# A nanobody against a type III restriction-modification methyltransferase

The target is a type III restriction-modification system methyltransferase from Pseudomonadota, possibly just one of its domains.

Target sequence: MNTDFDPQIDFLPKIDLNNEQLHQLLTTWRVFDGCRLTEKVETFDLAGYTAYCCRQHLYLLASGFTSESVKALIERLDHDKDFVPERIVLFGENIDSAMQKELAQAVKTYANKKGLNNLSVLARY

Starting nanobody, numbered sequentially rather than by an antibody scheme: QVQLVESGGGLVQPGRSLRLSCAASGYPVRFYGMAWYRQAPGKQRELVASIRISGSTNYADSVKGRFTISRDNGKNTVYLQMNSLKPEDTAVYYCNVPGTDYWGQGTQVTVSS

Predicted complex (target, then binder):
């Protein structure tokens, strides 16, 4: 058995990812979403939380996403013309249901205010 | 890309068992969840069972206690053990990576006396 996957951790609501696991998860998910392996993955700091973007898909994978991260995300959408995600994909095991709801509500409110029909939030598990 | 291939379907009598397999290729199954859906003729496709990255499982009420989803990361395969089969379980069974358009081709299960 690979020591990277502790069976006891598989049942936890939060999965701590080392850099290798995070890279593998990101690679798998962005390929599912149509990002070619040769395409650039950009990183974004959201008040100390690192998010990843490829092909208008923004990935929130690690633990530690907070209300400050939500605020930073909305501010970045509003001020950075080059930050144009169309889908926000979060790892639901690392972002609890209350935070998922807060993010979805904030994104919906922002999208409605700006008339954006293509901005969505998706949880994967 | 990921390919999903279902197998294990067939014709069985009521009360018998079948085990379906969903063999995944391309990327390790441990980094994505998997679900089994079924579709009977003239019906909408419905969720039967799912397994998360964490290993947590979920089942439709109609199959709870009879069906078990499991995962073998070493074989990159997800299983659906179907016990106490009923005629109402007759359908094409599909595996799918939830939240994506990746679907298997389906395997027919027919429960008939």
């Amino acid at each position: 058995m690979n020591t990277d996957f502790d069976p006891q951790i598989d049942f936890l609501p939060k999965i701590d990812l080392n850099n290798e696991q995070l890279h593998q998860l990101l690679t798998t998910w962005r390929v599912f979403d149509g990002c070619r392996l040769t395409e650039k993955v950009e990183t974004f700091d959201l008040a100390g939380y690192t998010a990843y973007c490829c092909r208008q898909h923004l990935y929130l994978l690690a633990s530690g996403f907070t209300s400050e991260s939500v605020k930073a995300l909305i501010e970045r959408l509003d001020h950075d013309k080059d930050f144009v995600p169309e889908r926000i994909v979060l790892f639901g095991e690392n972002i609890d249901s209350a935070m998922q709801k807060e993010l979805a509500q904030a994104v919906k409110t922002y999208a409605n205010k700006k008339g954006l029909n293509n901005l969505s939030v998706l949880a994967r598990y | 890309q990921v390919q999903l291939v279902e197998s294990g379907g067939g014709l069985v009598q009521p009360g018998r068992s079948l085990r379906l397999s969903c063999a995944a290729s391309g990327y390790p199954v441990r980094f994505y969840g998997m679900a089994w859906y079924r579709q009977a003729p003239g019906k909408q496709r419905e969720l039967v069972a799912s397994i998360r990255i964490s290993g947590s499982t979920n089942y439709a009420d109609s199959v709870k206690g009879r069906f078990t989803i499991s995962r073998d990361n070493g074989k990159n395969t997800v299983y659906l053990q179907m016990n106490s089969l009923k005629p109402e379980d007759t359908a094409v069974y599909y595996c799918n990576v939830p939240g994506t358009d990746y679907w298997g081709q389906g395997t027919q299960v027919t429960v008939s006396s």

All structures and binding outcomes here are computed predictions, with no measured affinities behind them.

## 1. Arg52 to Ser

The first swap is Arg52 to Ser, in the binder's CDR2. The arginine forms a salt bridge with target Glu93 and lies against target Tyr125. The mutant is predicted to bind less avidly than the starting sequence, which remains the working design. It has no reliable modelled placement. Serine is short and uncharged, so it probably replaces neither interaction.

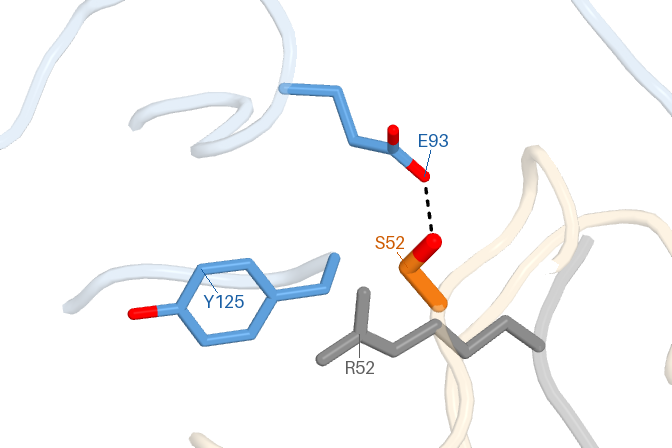
Arg52 to Ser near target Glu93 and Tyr125, with the old side chain gray, the new one orange and target residues blue. Here and below, any dashes link polar atoms that lie close in one sampled model; the discussion ignores those that don't recur across predictions.

## 2. Gly99 to Asn

In CDR3, Gly99, which grazes target Leu122 and Arg124, becomes Asn. Think of this as a neutral swap for predicted binding; it is not kept. The asparagine rests on target Leu122 and hydrogen-bonds to the backbone of Ala123, while its own backbone bonds to Arg124. These gains may only repay the cost of stripping water from polar groups.

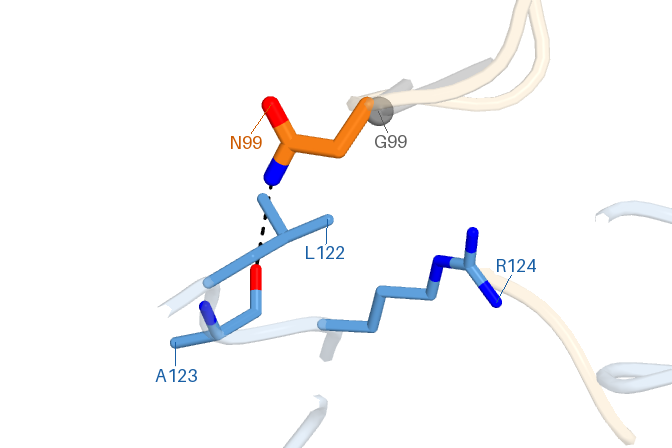
Gly99 to Asn beside target Leu122, Ala123 and Arg124.

## 3. Arg30 to Tyr and Ser54 to Lys

This mutant combines Arg30 to Tyr in CDR1 with Ser54 to Lys in CDR2. Arg30 has no lasting target contact, whereas Ser54 hydrogen-bonds to target Glu93. Introduced together, the swaps impair predicted binding and are dropped. The complex cannot be modelled with confidence. Lysine complements glutamate in charge but may be too long here, although either swap could be responsible.

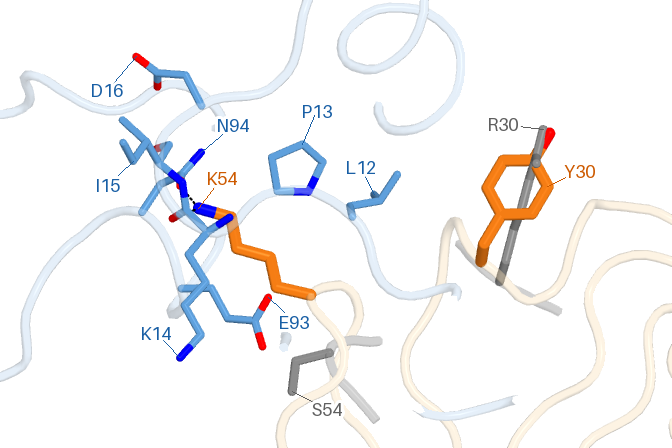
Arg30 to Tyr and Ser54 to Lys, with target Leu12 through Asp16, Glu93 and Asn94.

## 4. Gly55 to Ala

Gly55 in CDR2 makes no persistent contact with the target and is changed to Ala. The swap leaves predicted binding about where it was, and the working design stands. The binder shifts, but the alanine finds no steady partner either. An added methyl group apparently matters little here.

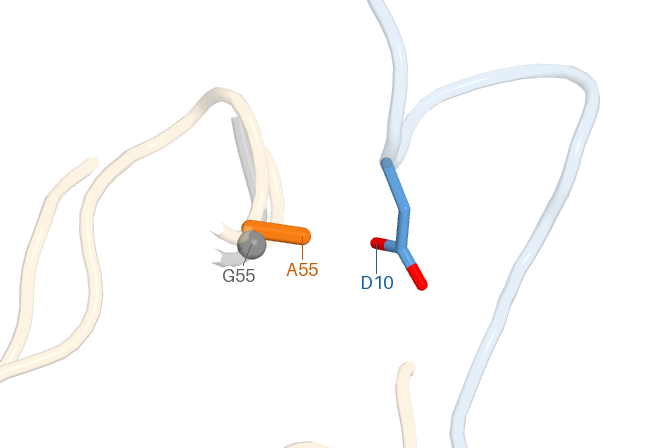
Gly55 to Ala, shown with target Asp10.

## 5. Arg30 to Tyr and Arg52 to Asn

Binder Arg30, without a regular partner, becomes Tyr, while Arg52, which engages target Glu93 and Tyr125, becomes Asn. With both applied, predicted binding is sharply reduced, so neither is kept. No dependable arrangement emerges. Asparagine cannot form a salt bridge, which fits the result for serine at 52, but the tyrosine may share the blame.

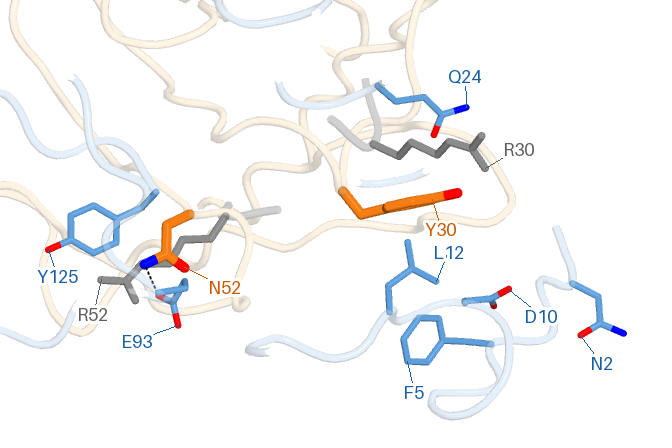
Arg30 to Tyr and Arg52 to Asn, with target residues including Asp10, Leu12, Glu93 and Tyr125.

## 6. Gly33 to Asp

The swap is Gly33 to Asp, at a CDR1 position that just brushes target Tyr125. This is likely a far poorer binder than the working design and is set aside. Its position on the target is uncertain. Aspartate may force bulk and charge into a space that suits glycine, or disturb the loop's backbone.

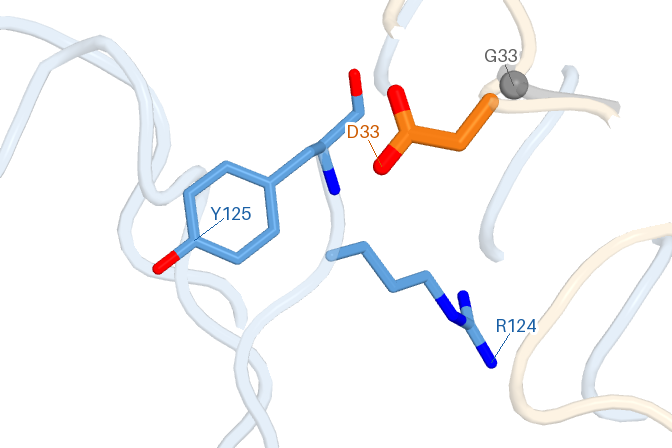
Gly33 to Asp near target Arg124 and Tyr125, with the mutant laid onto the earlier design's pose.

## 7. Tyr27 to Leu

Tyr27 in CDR1, whose ring lies against Thr28 and Val31 on a target helix, becomes Leu. The mutant should bind much less avidly than the working design, which is retained. Modelling gives it no convincing fit. Leucine is hydrophobic but shorter and branched, so it may be a poor substitute for a flat ring along this helix.

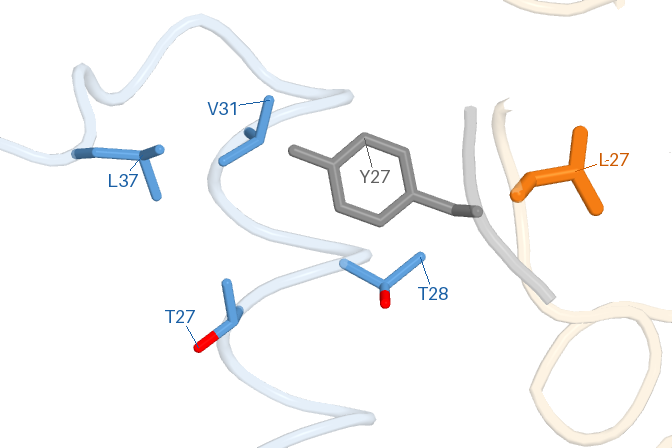
Tyr27 to Leu beside target Thr27, Thr28, Val31 and Leu37.

## 8. Tyr32 to Phe

Binder Tyr32 contacts target Thr28 and Phe32, and changing it to Phe removes only its hydroxyl. Think of this as a large upgrade to predicted binding; the mutant becomes the working design.

The ring keeps both partners and also reaches target Trp29 and Arg124. As the binder repositions, its Tyr27 trades target Thr28 and Val31 for Phe32, its Pro28 meets target Thr28, and its Ile53 reaches target Leu12. Binder Val97 loses touch with target Phe32. Shedding the hydroxyl plausibly lets the ring settle among the target's aromatic residues without burying a polar group.

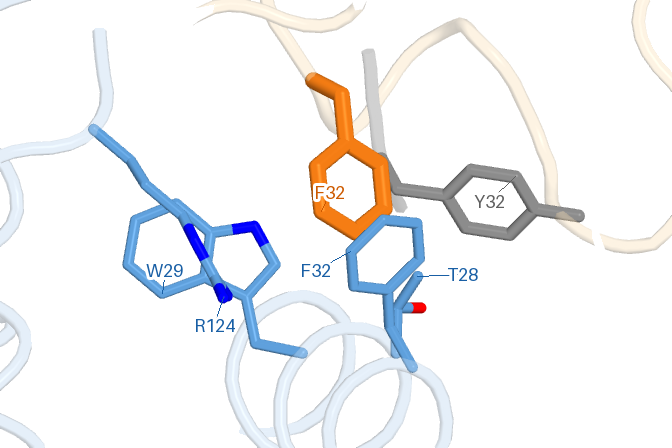
Tyr32 to Phe among target Thr28, Trp29, Phe32 and Arg124.

## 9. Arg30 to Trp and Phe32 to Lys

Binder Arg30, now touching target Ile9, becomes Trp. Binder Phe32, set among target Thr28, Trp29, Phe32 and Arg124, becomes Lys. When introduced together, the swaps severely impair predicted binding and are discarded. The model cannot place the mutant reliably. A positive charge among aromatic rings and near target Arg124 is a plausible liability, though the tryptophan's effect cannot be separated.

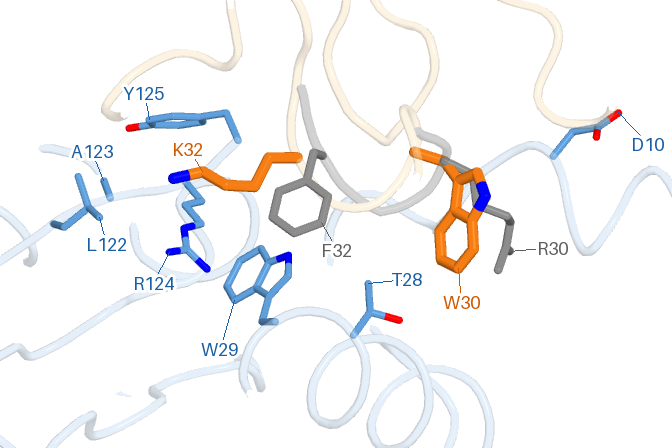
Arg30 to Trp and Phe32 to Lys, laid onto the earlier design's pose, with target residues including Asp10, Thr28, Trp29 and Arg124.

## 10. Phe31 to Val and Tyr102 to Ala

Two binder rings are replaced, Phe31 by Val and Tyr102 by Ala. Phe31 covers target Leu12, Gln24, Leu25 and Thr28, with a backbone hydrogen bond to Trp29; Tyr102 leans on target Phe32. The pair greatly weakens predicted binding and is not kept.

Valine retains only Thr28 and the backbone bond, and alanine scarcely reaches its partner. The shifted binder loses hydrogen bonds from its Arg71 and Asn73 to target Asp10. CDR3 gains contacts with target Arg124 and a salt bridge from Asp101 to target Arg87, but these apparently cannot replace the lost packing.

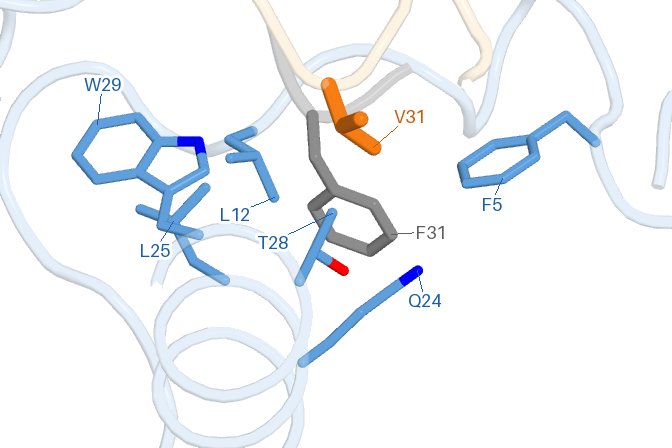
Phe31 to Val, with target Phe5, Leu12, Gln24, Leu25, Thr28 and Trp29.

## 11. Tyr27 to Asn and Ser54 to Asn

Binder Tyr27, resting on target Phe32, and Ser54, hydrogen-bonded to target Glu93, both become Asn. With these swaps, binding is presumably reduced, and the working design stays. Both asparagines keep the old partners, but the binder moves, losing its bonds to target Asp10 and Ile53's contact with target Leu12. The cost may lie in that displacement, which either swap could cause.

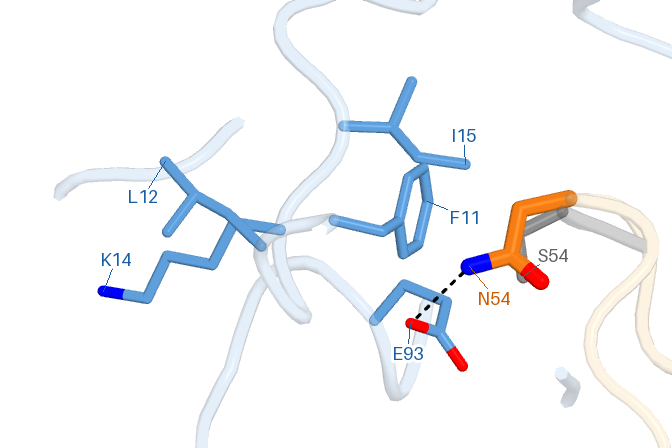
Ser54 to Asn, with target Phe11, Leu12, Lys14, Ile15 and Glu93.

## 12. Ile53 to Met

Ile53 in CDR2 becomes Met. The isoleucine nestles against target Leu12, Trp29, Phe91 and Tyr125, and shares a backbone-to-backbone hydrogen bond with Tyr125. The mutant is likely a much poorer binder and is passed over. Methionine keeps nearly everything, exchanging only target Leu12 for Leu25, so the contacts do not explain a drop this large. Its greater flexibility may contribute.

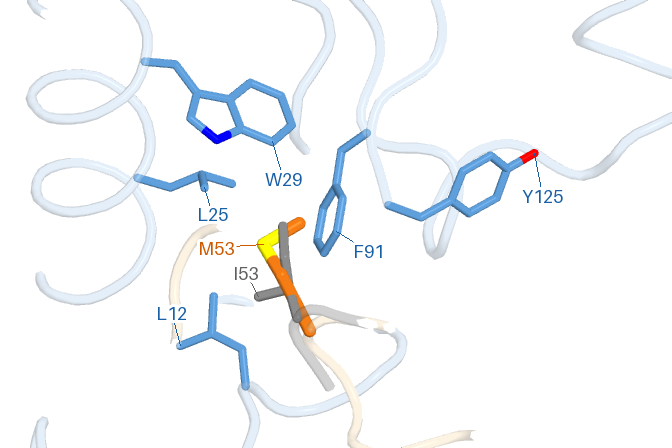
Ile53 to Met among target Leu12, Leu25, Trp29, Phe91 and Tyr125.

## 13. Arg30 to Leu and Gly99 to Leu

Leucine replaces both binder Arg30, which touches target Ile9, and Gly99, which skims target Leu122. This mutant should bind far less avidly than the working design and goes no further. Its binding geometry is unresolved. Asparagine was tolerated at 99 in the starting design, so glycine is not always required; leucine's nonpolar branch or the loss of Arg30 could be the problem.

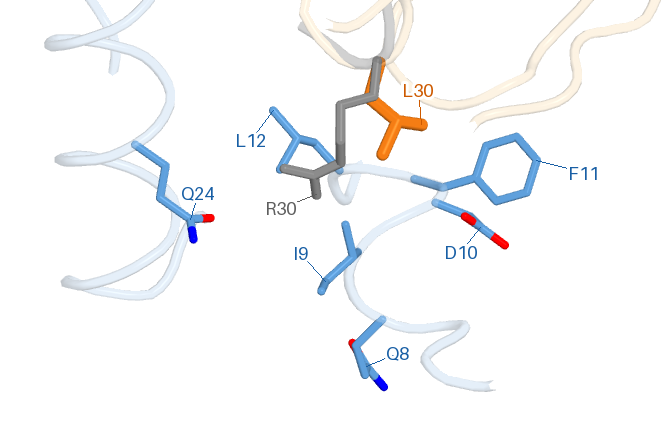
Arg30 to Leu near target Gln8 through Leu12 and Gln24, with the mutant laid onto the earlier design's pose.

## 14. Tyr27 to Asp and Ile53 to Val

Binder Tyr27, against target Phe32, becomes Asp, and Ile53, against target Leu12, Trp29, Phe91 and Tyr125, becomes Val. Think of the pair as a major downgrade to predicted binding, and neither carries forward. No trustworthy complex results. Aspartate brings charge to a nonpolar contact and valine may underfill its site, but their shares are unknown.

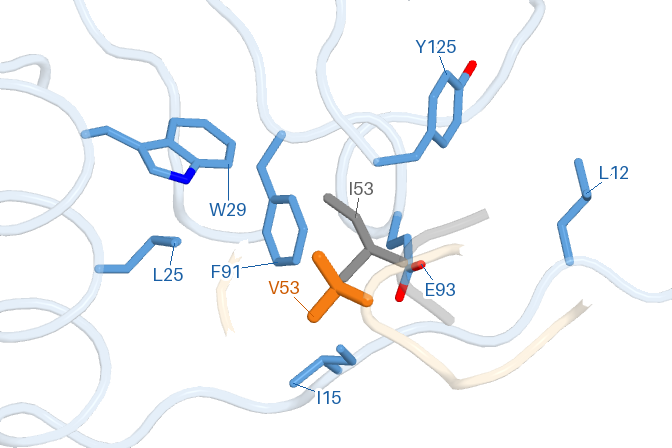
Ile53 to Val, with target residues including Leu12, Trp29, Phe91 and Tyr125.

## 15. Phe32 to Leu

Binder Phe32 alone becomes Leu, at the position touching target Thr28, Trp29, Phe32 and Arg124. The swap strongly impairs predicted binding, so the working design is unchanged. The mutant lacks a well-defined placement. Hydrophobicity alone seems insufficient, perhaps because a branched side chain fits badly where a flat ring sat.

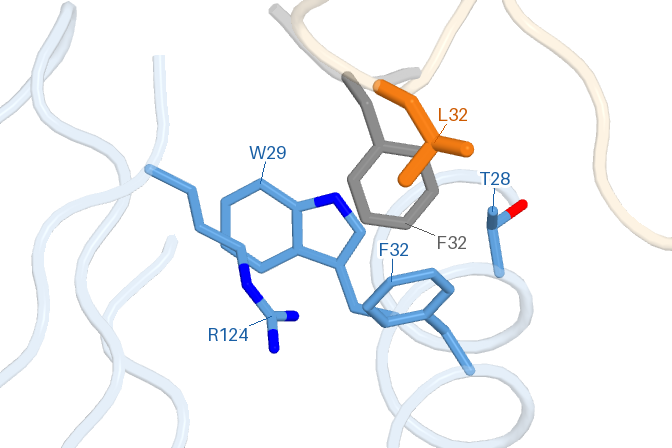
Phe32 to Leu among target Thr28, Trp29, Phe32 and Arg124.

## 16. Phe32 to Ser and Pro98 to Met

Binder Phe32, with the same target neighbors, becomes Ser, while Pro98 in CDR3, which has no stable target contact, becomes Met. The combination improves predicted binding and becomes the working design.

Serine touches only target Phe32, and methionine lightly brushes target Arg124 and Tyr125. The binder shifts: its Tyr27 regains target Thr28, its Val97 regains target Phe32, and its Ser54 packs against target Glu93. Binder Pro28 leaves target Thr28, and the bonds to target Asp10 disappear. A small residue at 32 and a freer CDR3 backbone may allow a different fit, but neither swap can be credited alone.

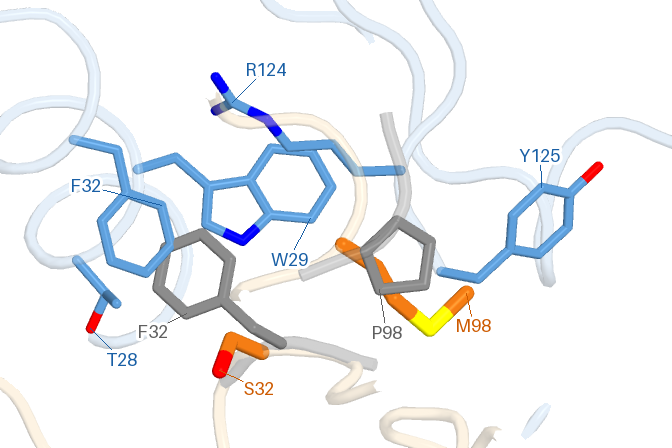
Phe32 to Ser and Pro98 to Met, with target Thr28, Trp29, Phe32, Arg124 and Tyr125.

## 17. Ser32 to Leu

Binder Ser32, touching target Phe32, becomes Leu while Met98 remains. With this swap, binding is presumably much reduced, and serine is retained. Leucine adds contact with target Thr28, but the binder shifts. Its Tyr27 slides from target Thr28 to Val31, its Ser54 meets target Ile15, and its Gly99 loses a backbone hydrogen bond to target Arg124. Leucine fares badly in both backgrounds, suggesting that its shape is at fault.

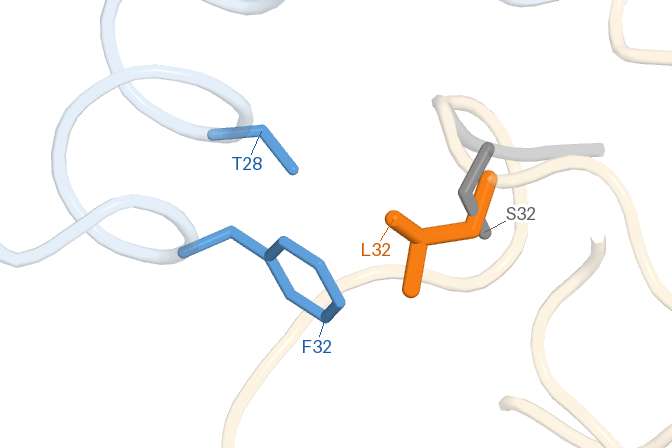
Ser32 to Leu beside target Thr28 and Phe32.

## 18. Gly26 to Ile and Ser54 to His

Binder Gly26, in glancing contact with target Val31, becomes Ile, and Ser54, bonded to target Glu93, becomes His. The mutant is likely a far poorer binder and is not adopted. Isoleucine finds no steady partner. Histidine keeps the Glu93 bond and adds target Lys14, while binder Tyr27 gains target Val31 as the complex shifts. These contacts do not account for the decline; strain in either loop is possible.

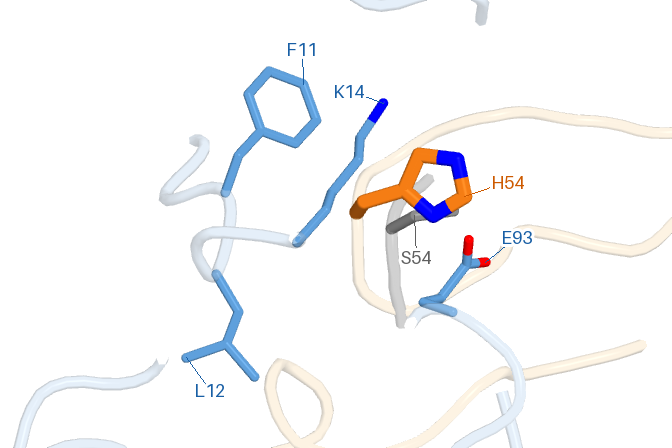
Ser54 to His, with target Phe11, Leu12, Lys14 and Glu93.

## 19. Arg30 to Leu and Ser54 to Thr

Binder Arg30, again without a steady partner, becomes Leu, and Ser54, bonded to target Glu93, becomes Thr. The mutant should bind much less avidly than the working design, which stands. The binder shifts, and leucine makes no lasting contact. Threonine touches target Glu93 without hydrogen-bonding to it, perhaps because its methyl misaligns the hydroxyl. That loss may contribute, though earlier mutants declined with the bond intact and Arg30 also changes here.

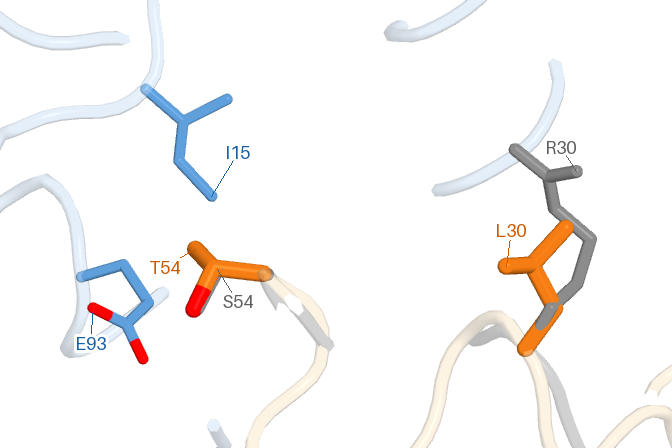
Arg30 to Leu and Ser54 to Thr, with target Ile15 and Glu93 and the old binder laid onto the new pose.

## What the target asks of a binder

The best design is mutant 16, which differs from the start by Tyr32 to Ser and Pro98 to Met. It is predicted to bind far better than the start, with moderate confidence in its modelled interface.

Final sequence: QVQLVESGGGLVQPGRSLRLSCAASGYPVRFSGMAWYRQAPGKQRELVASIRISGSTNYADSVKGRFTISRDNGKNTVYLQMNSLKPEDTAVYYCNVMGTDYWGQGTQVTVSS

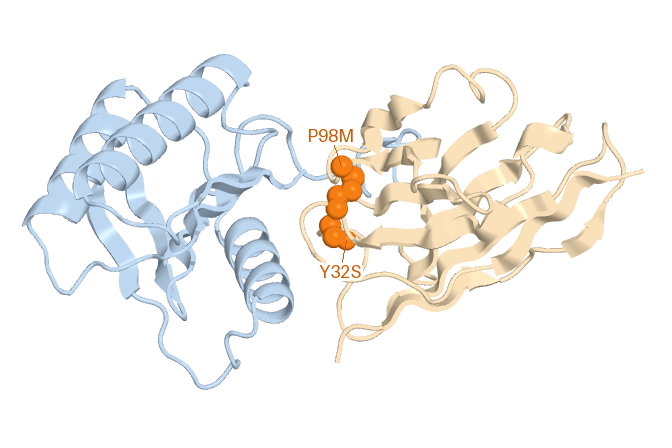
The whole final complex, with the target pale blue, the binder pale orange and side chains that differ from the start as orange spheres.

Along the target's helical surface, the predictions favor aromatic cover. Binder Phe31 spans target Gln24, Leu25 and Thr28 and bonds through its backbone to Trp29, while binder Tyr27 meets target Thr28 and Phe32. That target phenylalanine is a hub, also contacted by binder Val2, Ser32, Val97, Thr100 and Tyr102. At binder position 32, the favored choices are phenylalanine or, better, serine accompanied by Met98.

In CDR2, the predictions favor a long cation, Arg52, and a small hydrogen-bonding residue, Ser54, facing target Glu93. Between them, branched, hydrophobic Ile53 sits against target Phe91 and Tyr125 and pairs with the latter's backbone. In CDR3, the backbone of Gly99 bonds to target Arg124.

On the binder, the predictions argue against serine at 52, methionine at 53, aspartate at 33 and leucine at 27 or 32. Every mutant replacing Arg30 or Ser54, or removing the rings at 31 and 102, also loses predicted binding, although these swaps are tested only in pairs. Extra contacts alone do not reliably help; the predictions favor side chains whose shape lets the whole interface fit together.